Side-chain swaps in a minibinder against the probable acrEF/envCD operon repressor

The target was the probable acrEF/envCD operon repressor from Escherichia coli O157:H7. Its site combined a basic N-terminal stretch with a short, aromatic-rich helix and the loops beside it. The binder, 77 residues long, faced this surface with its first two helices. All structures and outcomes described here were computed, and none was measured in an experiment.

Target sequence: MAKRTKAEALKTRQELIETAIAQFAQHGVSKTTLNDIADAANVTRGAIYWHFENKTQLFNEMWLQQPSLRELIQEHLTAGLEHDPFQQLREKLIVGLQYIAKIPRQQALLKILYHKCEFNDEMLAEGVIREKMGFNPQTLREVLQACQQQGCVANNLDLDVVMIIIDGAFSGIVQNWLMNMAGYDLYKQAPALVDNVLRMFMPDENITKLIHQTNELSVM

Starting binder: MTEEQREKLNRRAMYAYGLARRAFALDGDIDYDLLAEVPERWEYALDNPDVSDEFYNELIAKIDEIERKLLAALAAL

Predicted complex (target, then binder):
């Protein structure tokens, strides 16, 4: 039998984290014990205790190792949109929703965040997790400012208000979809959802063009 | 196994697990094969309260051995 290695220990540690994500998403953080996670992973109770001192440590590490949504979708974004900040924003929102719609691990993490966890002071702050799983506020503001400069977002809008609306609309869309995933096809609806949210911020002329573009995608 | 033996076993194992976590985090030299023997035997003892004194003493000896190795690994960092 091969000698046990650090690489094998790292693999077991990661398997425990992945099992924990599934268990937390299904049963809730408060109702899931380290022993439950060990049993589900087919690992001894002692093995999980030497990897993690307690459930909170495992919970925090689960989030700290998670790449941001932005990092996860980067390879799926169109190159060469440096001079079209509106299409950059639009594409990031659409691809972000589509990634969530297709990736079970991301769905599980978002279920934990929105529906399965009562946060306490020992846990990683909910706000830090929300930023990782969604928008970086500074980056979003910069894109929206560029959109205003190019006339794609109305110049008279307060970008703080725009950012609040964008965050609320998309977090609400995802939260509600996760509660009833069979209710509609988030992947197919993502372009329409994004375009209808973004039209709130456009000059009237650009709203007409966006409605036409969305209708062409729906017919295809 | 007596309740006192069980309580001591749990305390000693948890201490060793804490050393292992610290050594692992600091990339210390860990004897993973020896470390693996402790949780496997510990779980068996928890599920089978009729284990012999010989089993208990052997497990405590394994915990002593891994503790010494882990302390030495931490000291070498």
């Amino acid at each position: 039998m091969a000698k046990r290695t650090k690489a094998e220990a790292l693999k077991t540690r990661q398997e425990l984290i992945e099992t924990a994500i599934a268990q937390f998403a299904q049963h809730g953080v408060s109702k899931t014990t380290l022993n439950d996670i060990a049993d589900a992973a087919n690992v001894t109770r002692g093995a999980i205790y030497w990897h993690f001192e307690n459930k909170t440590q495992l919970f925090n590490e689960m989030w700290l190792q998670q790449p941001s949504l932005r990092e996860l979708i980067q390879e799926h974004l169109t190159a060469g949109l440096e001079h079209d900040p509106f299409q950059q924003l639009r594409e990031k929102l659409i691809v972000g929703l589509q990634y969530i719609a297709k990736i079970p691990r991301q769905q599980a993490l978002l279920k934990i965040l929105y529906h399965k966890c009562e946060f306490n002071d020992e846990m990683l702050a909910e706000g830090v997790i929300r930023e990782k799983m969604g928008f970086n506020p500074q980056t979003l503001r910069e894109v929206l400012q560029a959109c205003q400069q190019q006339g794609c977002v109305a110049n008279n809008l307060d970008l703080d208000v725009v950012m609040i609306i964008i965050d609320g609309a998309f977090s609400g869309i995802v939260q509600n979809w996760l509660m009833n995933m069979a209710g509609y096809d988030l992947y197919k609806q993502a372009p329409a959802l994004v375009d209808n949210v973004l039209r709130m911020f456009m000059p009237d002329e650009n709203i007409t063009k966006l409605i036409h573009q969305t209708n062409e995608l729906s017919v295809m | 196994m007596t309740e006192e033996q069980r309580e001591k076993l749990n305390r000693r194992a948890m201490y060793a697990y804490g050393l292992a976590r610290r050594a692992f985090a600091l990339d210390g030299d860990i004897d993973y094969d020896l470390l693996a023997e402790v949780p496997e035997r510990w779980e068996y003892a928890l599920d089978n309260p009729d284990v012999s004194d010989e089993f208990y003493n052997e497990l405590i000896a394994k915990i002593d051995e891994i503790e010494r190795k882990l302390l030495a690994a931490l000291a070498a960092l």

Each variant was built on the baseline, meaning the best design up to that point, and compared with it. Swaps always refer to binder residues.

Y17W enlarged a first-helix tyrosine that lay against target G46, Y49 and W50. The prediction was an improvement, and the variant became the baseline. Tryptophan touched the same residues, while binder P39 left target A47 and binder E40 lost its salt bridge to target R4. The broader ring may have fitted the aromatic patch better, though the contacts did not establish why.

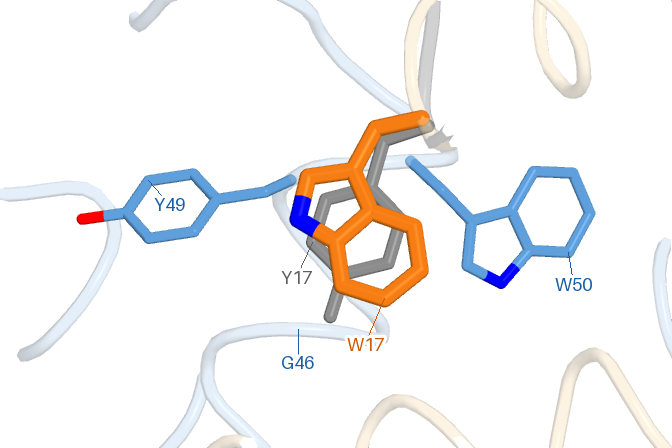
Y17W beside target G46, Y49 and W50, with the old side chain gray, the new one orange and target residues blue. These views use one predicted model apiece and draw its polar contacts as dashes; the description keeps to bonds found in a majority of the models.

D27Y+P39T replaced a loop aspartate, salt-bridged to target K6, and a second-helix proline resting on target G46. For this binder, the pair was predicted to hinder binding severely and was dropped. Y27 met target K6 through packing and a backbone hydrogen bond, and T39 hydrogen-bonded to target W50. However, the salt bridge was gone, as was the hydrogen bond from binder D33 to the backbone of target R4. Those losses probably outweighed the gains, but neither swap could be blamed alone.

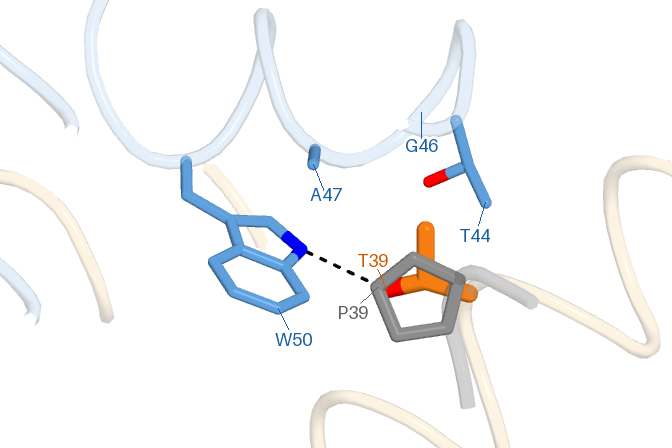
P39T with target T44, G46, A47 and W50.

W42Y shrank a second-helix ring that covered target R45, G46 and Y49. With this swap built in, the binder was modelled as a looser partner, so W42 stayed. Tyrosine only grazed target G46. In this setting the smaller ring apparently lacked the reach, and new packing of binder L46 on target R45 did not compensate.

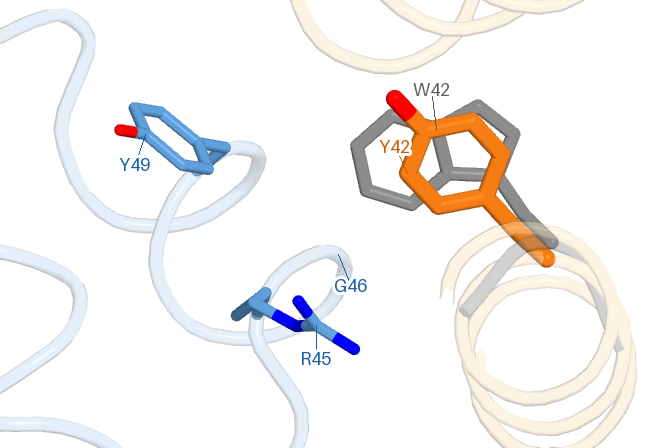
W42Y with target R45, G46 and Y49.

A20I+Y32D changed an alanine against target W50 and a tyrosine lying along target R4, T5, K6 and A9. Its predicted effect was to reduce binding greatly, and it was discarded. The binder could no longer be placed reliably, leaving no contacts to interpret. Isoleucine may have crowded target W50, or aspartate, despite the basic surroundings, may have been a poor substitute for a broad ring.

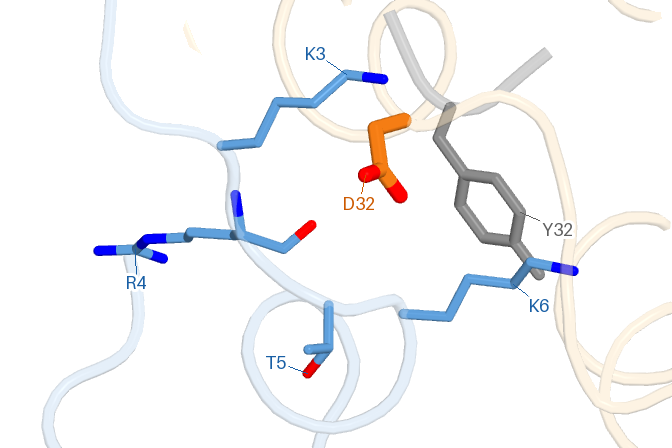
Y32D with target K3, R4, T5 and K6, the old binder laid onto the new pose.

W17L+Y32T+L35F altered the ring on target G46, Y49 and W50, the tyrosine along the target's N-terminal stretch, and a leucine touching target W50. The variant showed much poorer predicted binding and was set aside. No dependable binding arrangement emerged. Removing two aromatic surfaces while adding bulk beside target W50 was a plausible cause, although the effects could not be separated.

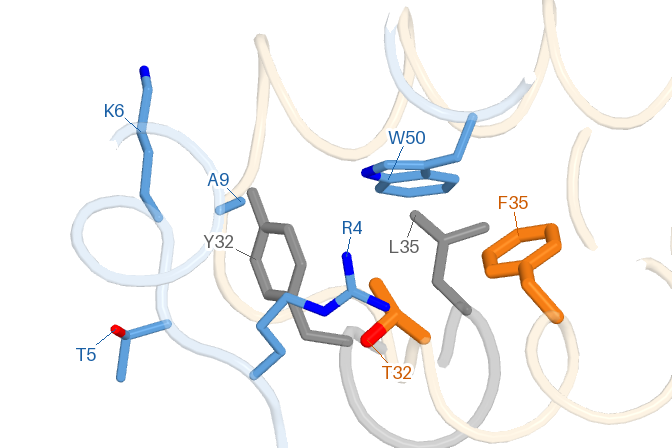
Y32T+L35F with target R4, T5, K6, A9 and W50.

W17F+E43D changed the same tryptophan and shortened a glutamate that touched target T44 and held target R45 by a salt bridge and a hydrogen bond to its backbone. The computed verdict was slightly beneficial, and both swaps entered the baseline. F17 kept target Y49 and W50, while D43 retained the glutamate's interactions and added a hydrogen bond from its own backbone to target R45. Binder L46 also settled against that arginine. Either swap could have supplied the gain, but position 17 evidently did not need a ring as large as tryptophan.

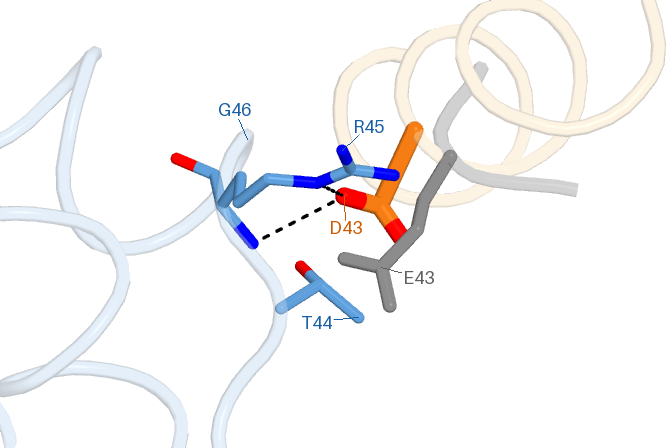
E43D with target T44, R45 and G46.

F17L+Y32Q+D47Q removed the ring on target Y49 and W50, the ring along target R4, T5, K6 and A9, and an acid paired with target R45. In summary, the prediction was a large setback, and the baseline stood. The complex had no trustworthy structure. As in the earlier variants lacking binder Y32, lost aromatic packing was a likely contributor, here possibly compounded by the missing charge.

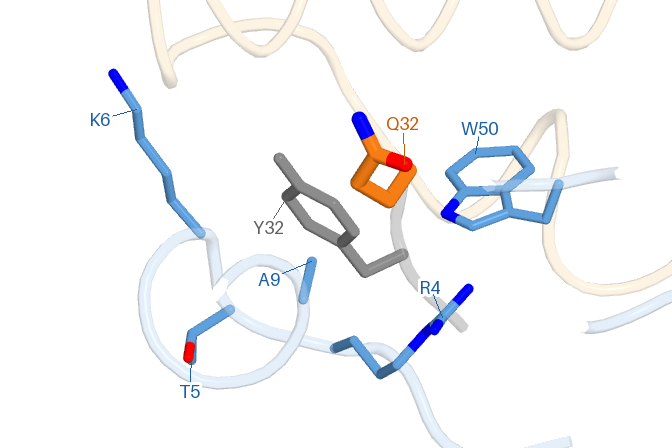
Y32Q with target R4, T5, K6, A9 and W50.

W42Y+D43E exchanged the tryptophan over target R45, G46 and Y49 and lengthened the acid at target T44 and R45. For this baseline, the pair was expected to hinder binding and was not kept. Y42 made no lasting contact, and binder L46 came off target R45. E43 preserved the salt bridge but lacked the extra backbone hydrogen bond. Given the result for W42Y alone, lost ring packing seemed the likelier cause.

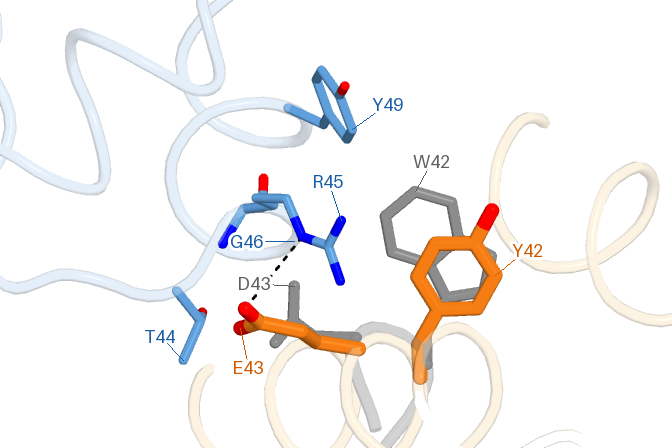
W42Y+D43E with target T44, R45, G46 and Y49.

A36D+P39V changed two second-helix residues, an alanine against target R4 and a proline then touching target G46 and W50. The resulting binder was modelled as an essentially unchanged partner, and neither swap was retained. D36 reached target A2 and the backbone of K3, while V39 lay on target G46 and A47. Binder D33 traded its hydrogen bond with target R4 for a salt bridge. Gains and losses appeared to cancel.

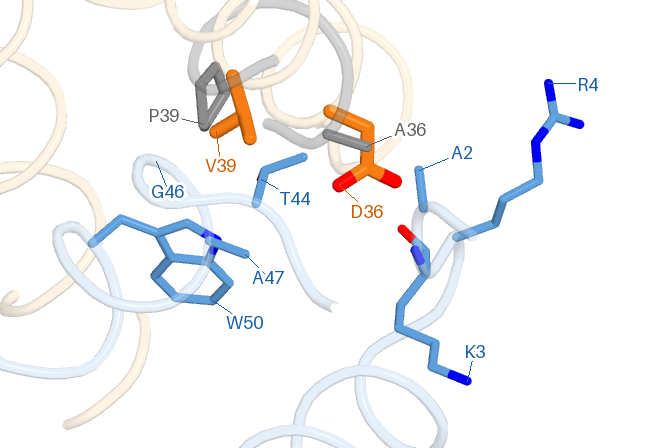
A36D+P39V with target A2, K3, R4, G46, A47 and W50.

R21N+D43W replaced the acid holding target R45 and a first-helix arginine that hydrogen-bonded to the backbone of target Y49 and stretched across W50 to E53. Relative to the baseline, it did essentially nothing to predicted binding and was not adopted. N21 hydrogen-bonded to target Q57 and the backbone of W50 and H51, and W43 lay against target N35, R45 and Y49. These contacts may have offset the salt bridges to target R45 lost from binder positions 43 and 47.

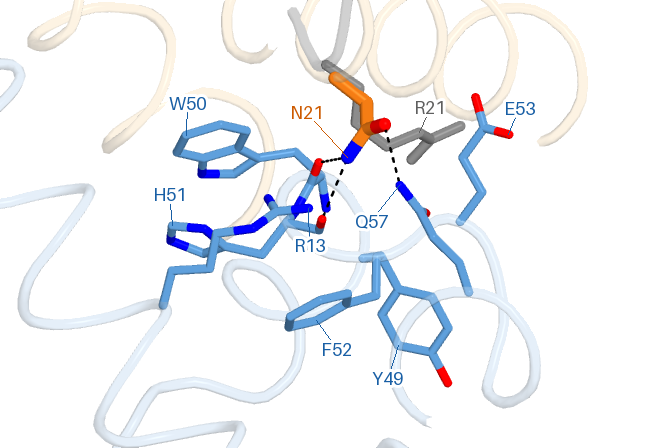
R21N with target Y49, W50, H51, F52, E53 and Q57.

L35Y put an aromatic ring in place of the second-helix leucine touching target W50. The variant showed far poorer computed binding, so leucine stayed. Tyrosine both packed against and hydrogen-bonded to target W50, but binder F17 and F24 lost their contacts with that residue. The larger side chain probably displaced the rings around it, at a cost that new hydrogen bonds could not repay.

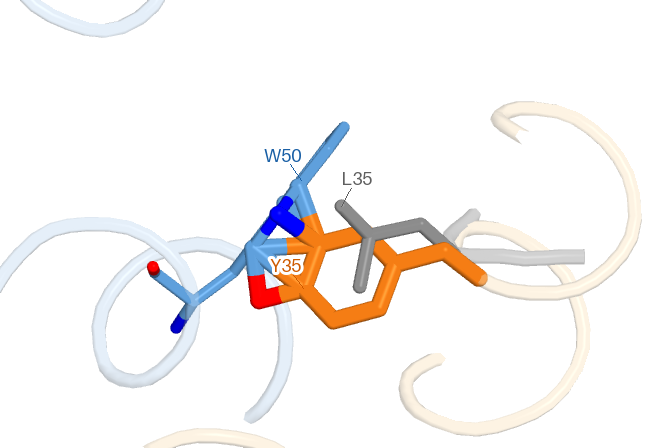
L35Y with target W50.

A20V+R21H+D27W changed an alanine just brushing target W50, the arginine spanning target Y49 to E53, and the aspartate paired with target K6. The predicted verdict was strongly detrimental, and the variant was dropped. Its position on the target was too uncertain to read. Crowding near target W50, lost arginine reach and a missing salt bridge were all possible causes.

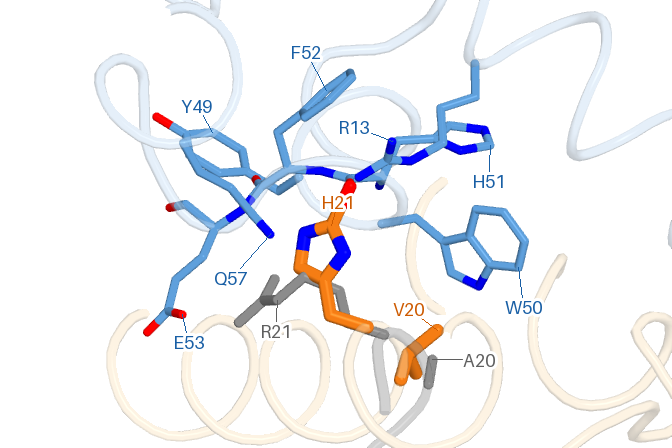
A20V+R21H with target Y49, W50, H51, F52 and E53.

N10E+G18A+I60M altered two first-helix positions and one in the third helix, none in regular contact with the target. The prediction amounted to a neutral change, and the baseline was kept. The new side chains also stayed clear of the target, which probably explained their lack of effect.

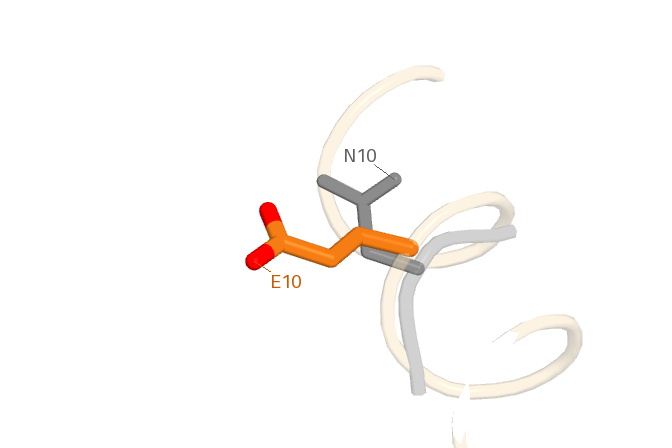
N10E, with no target residue near enough to be drawn.

P39N+E40M replaced the proline on target G46 and W50 and a neighbouring glutamate that by then had no consistent partner. For this binder, the pair was predicted to help binding, and it joined the baseline. N39 lay on target G46, and M40 only skimmed target T44. Elsewhere, binder A20 and Y32 gained packing on target W50, and binder R21 exchanged packing on that residue for a hydrogen bond to its backbone. The helices may have seated better around target W50. Proline removal alone was an insufficient explanation, since the variants carrying T39 or V39 had brought no gain.

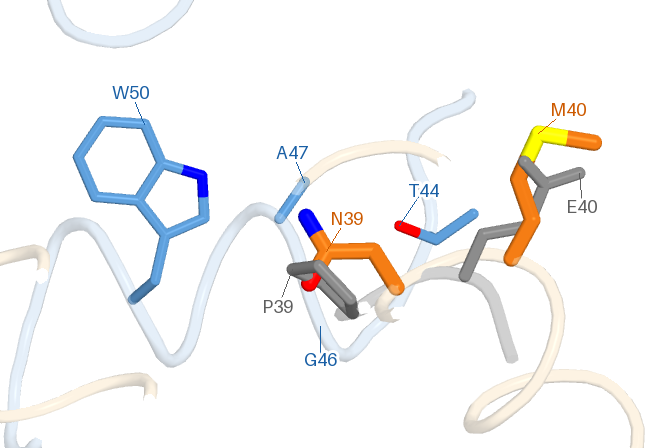
P39N+E40M with target T44, G46, A47 and W50.

W42Y+D43E+L77A changed the tryptophan over target R45, G46 and Y49, the aspartate at target T44 and R45, and a terminal leucine with no regular target contact. With these swaps, the binder was modelled as a slightly tighter partner and became the baseline. Y42 now rested on target Y49, and E43 kept the salt bridge to target R45 and the hydrogen bond to its backbone. The first two swaps had fared worse before, so binder N39 and M40 may have helped tyrosine find a seat, although a contribution from L77A could not be excluded.

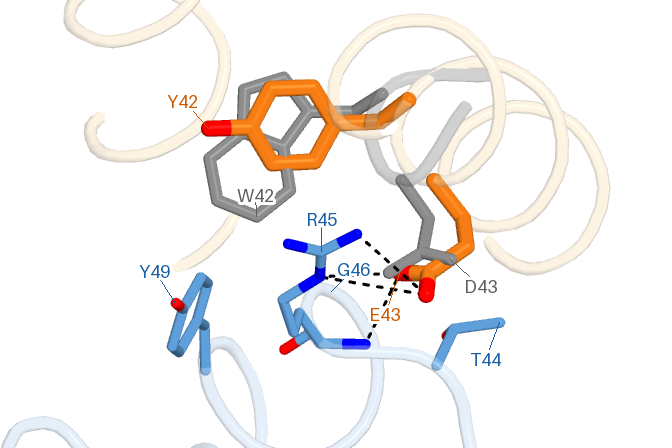
W42Y+D43E with target T44, R45, G46 and Y49.

R21G+L46W removed the arginine bonded to the backbone of target Y49 and W50 and enlarged a leucine on target R45. Its computed effect was to reduce binding, and it was not carried forward. The binder shifted on the target, with G21 hardly reaching target W50 and W46 touching target N35 and R45. Binder R22 gained a salt bridge to target E53, but binder F17, F24 and Y32 lost target W50, L10 and R4, respectively. Glycine offered none of the side-chain hydrogen bonds made by arginine or asparagine, which may have allowed the slip, though the bulkier W46 could also have caused it.

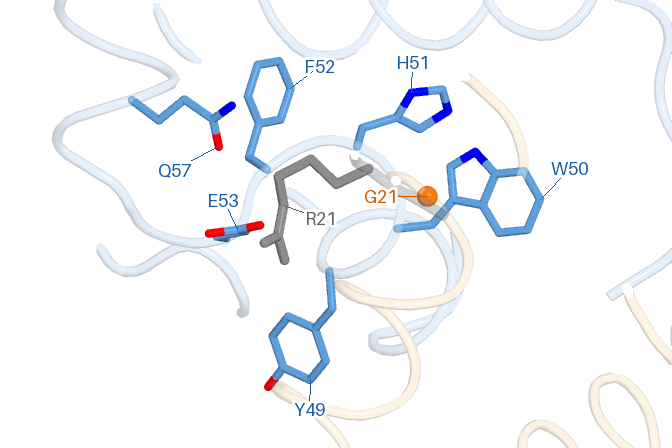
R21G with target Y49, W50, H51, F52, E53 and Q57.

F24M+D27W+L46Y replaced a first-helix ring bridging target K6, A9, L10 and W50, the aspartate paired with target K6, and the leucine on target R45. The variant showed much poorer predicted binding and was discarded. No reliable placement was found. Losing both the bridging ring and the charge pair plausibly loosened the hold near target K6, but no swap was tested alone.

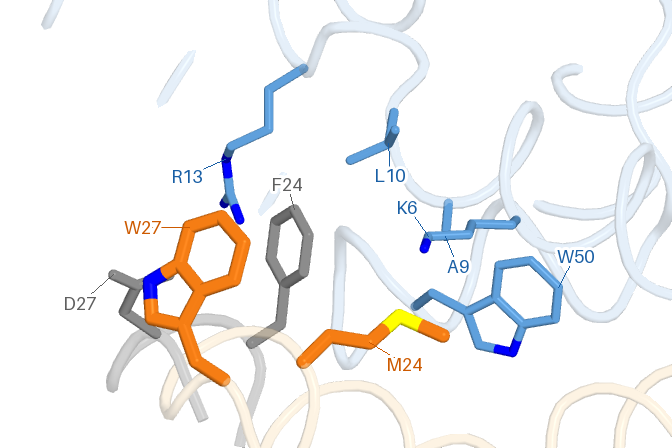
F24M+D27W with target K6, A9, L10, R13 and W50.

The best design overall was the baseline set by W42Y+D43E+L77A. It differed from the start by Y17F+P39N+E40M+W42Y+L77A, position 43 having returned to glutamate. It was predicted to bind far better than the starting design, with a confidently modelled interface.

Final binder: MTEEQREKLNRRAMYAFGLARRAFALDGDIDYDLLAEVNMRYEYALDNPDVSDEFYNELIAKIDEIERKLLAALAAA

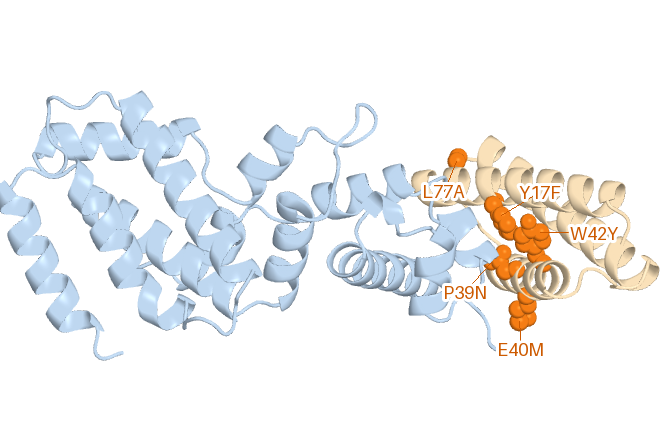
The whole final complex, with the target pale blue, the binder pale orange and side chains that differ from the start as orange spheres.

The predictions favored a binder that enclosed target W50 with aromatic rings at binder positions 17, 24 and 32, a small alanine at 20 and leucine at 35. Binder F24 and Y32 also linked this patch to the target's N-terminal stretch. Around that core, they favored a side chain at 21 able to hydrogen-bond to the target backbone, an acid at 27 facing target K6, and acids at 43 and 47 facing target R45, although one variant gave up the R45 salt bridges without net cost. Binder N39 and M40 were favored as a pair, and position 42 suited tryptophan, or tyrosine where it could reach target Y49. The clearest thing to avoid was tyrosine at 35. Variants that removed binder F24, D27 or Y32, or enlarged A20, were also all predicted to bind far worse, though each carried other swaps as well.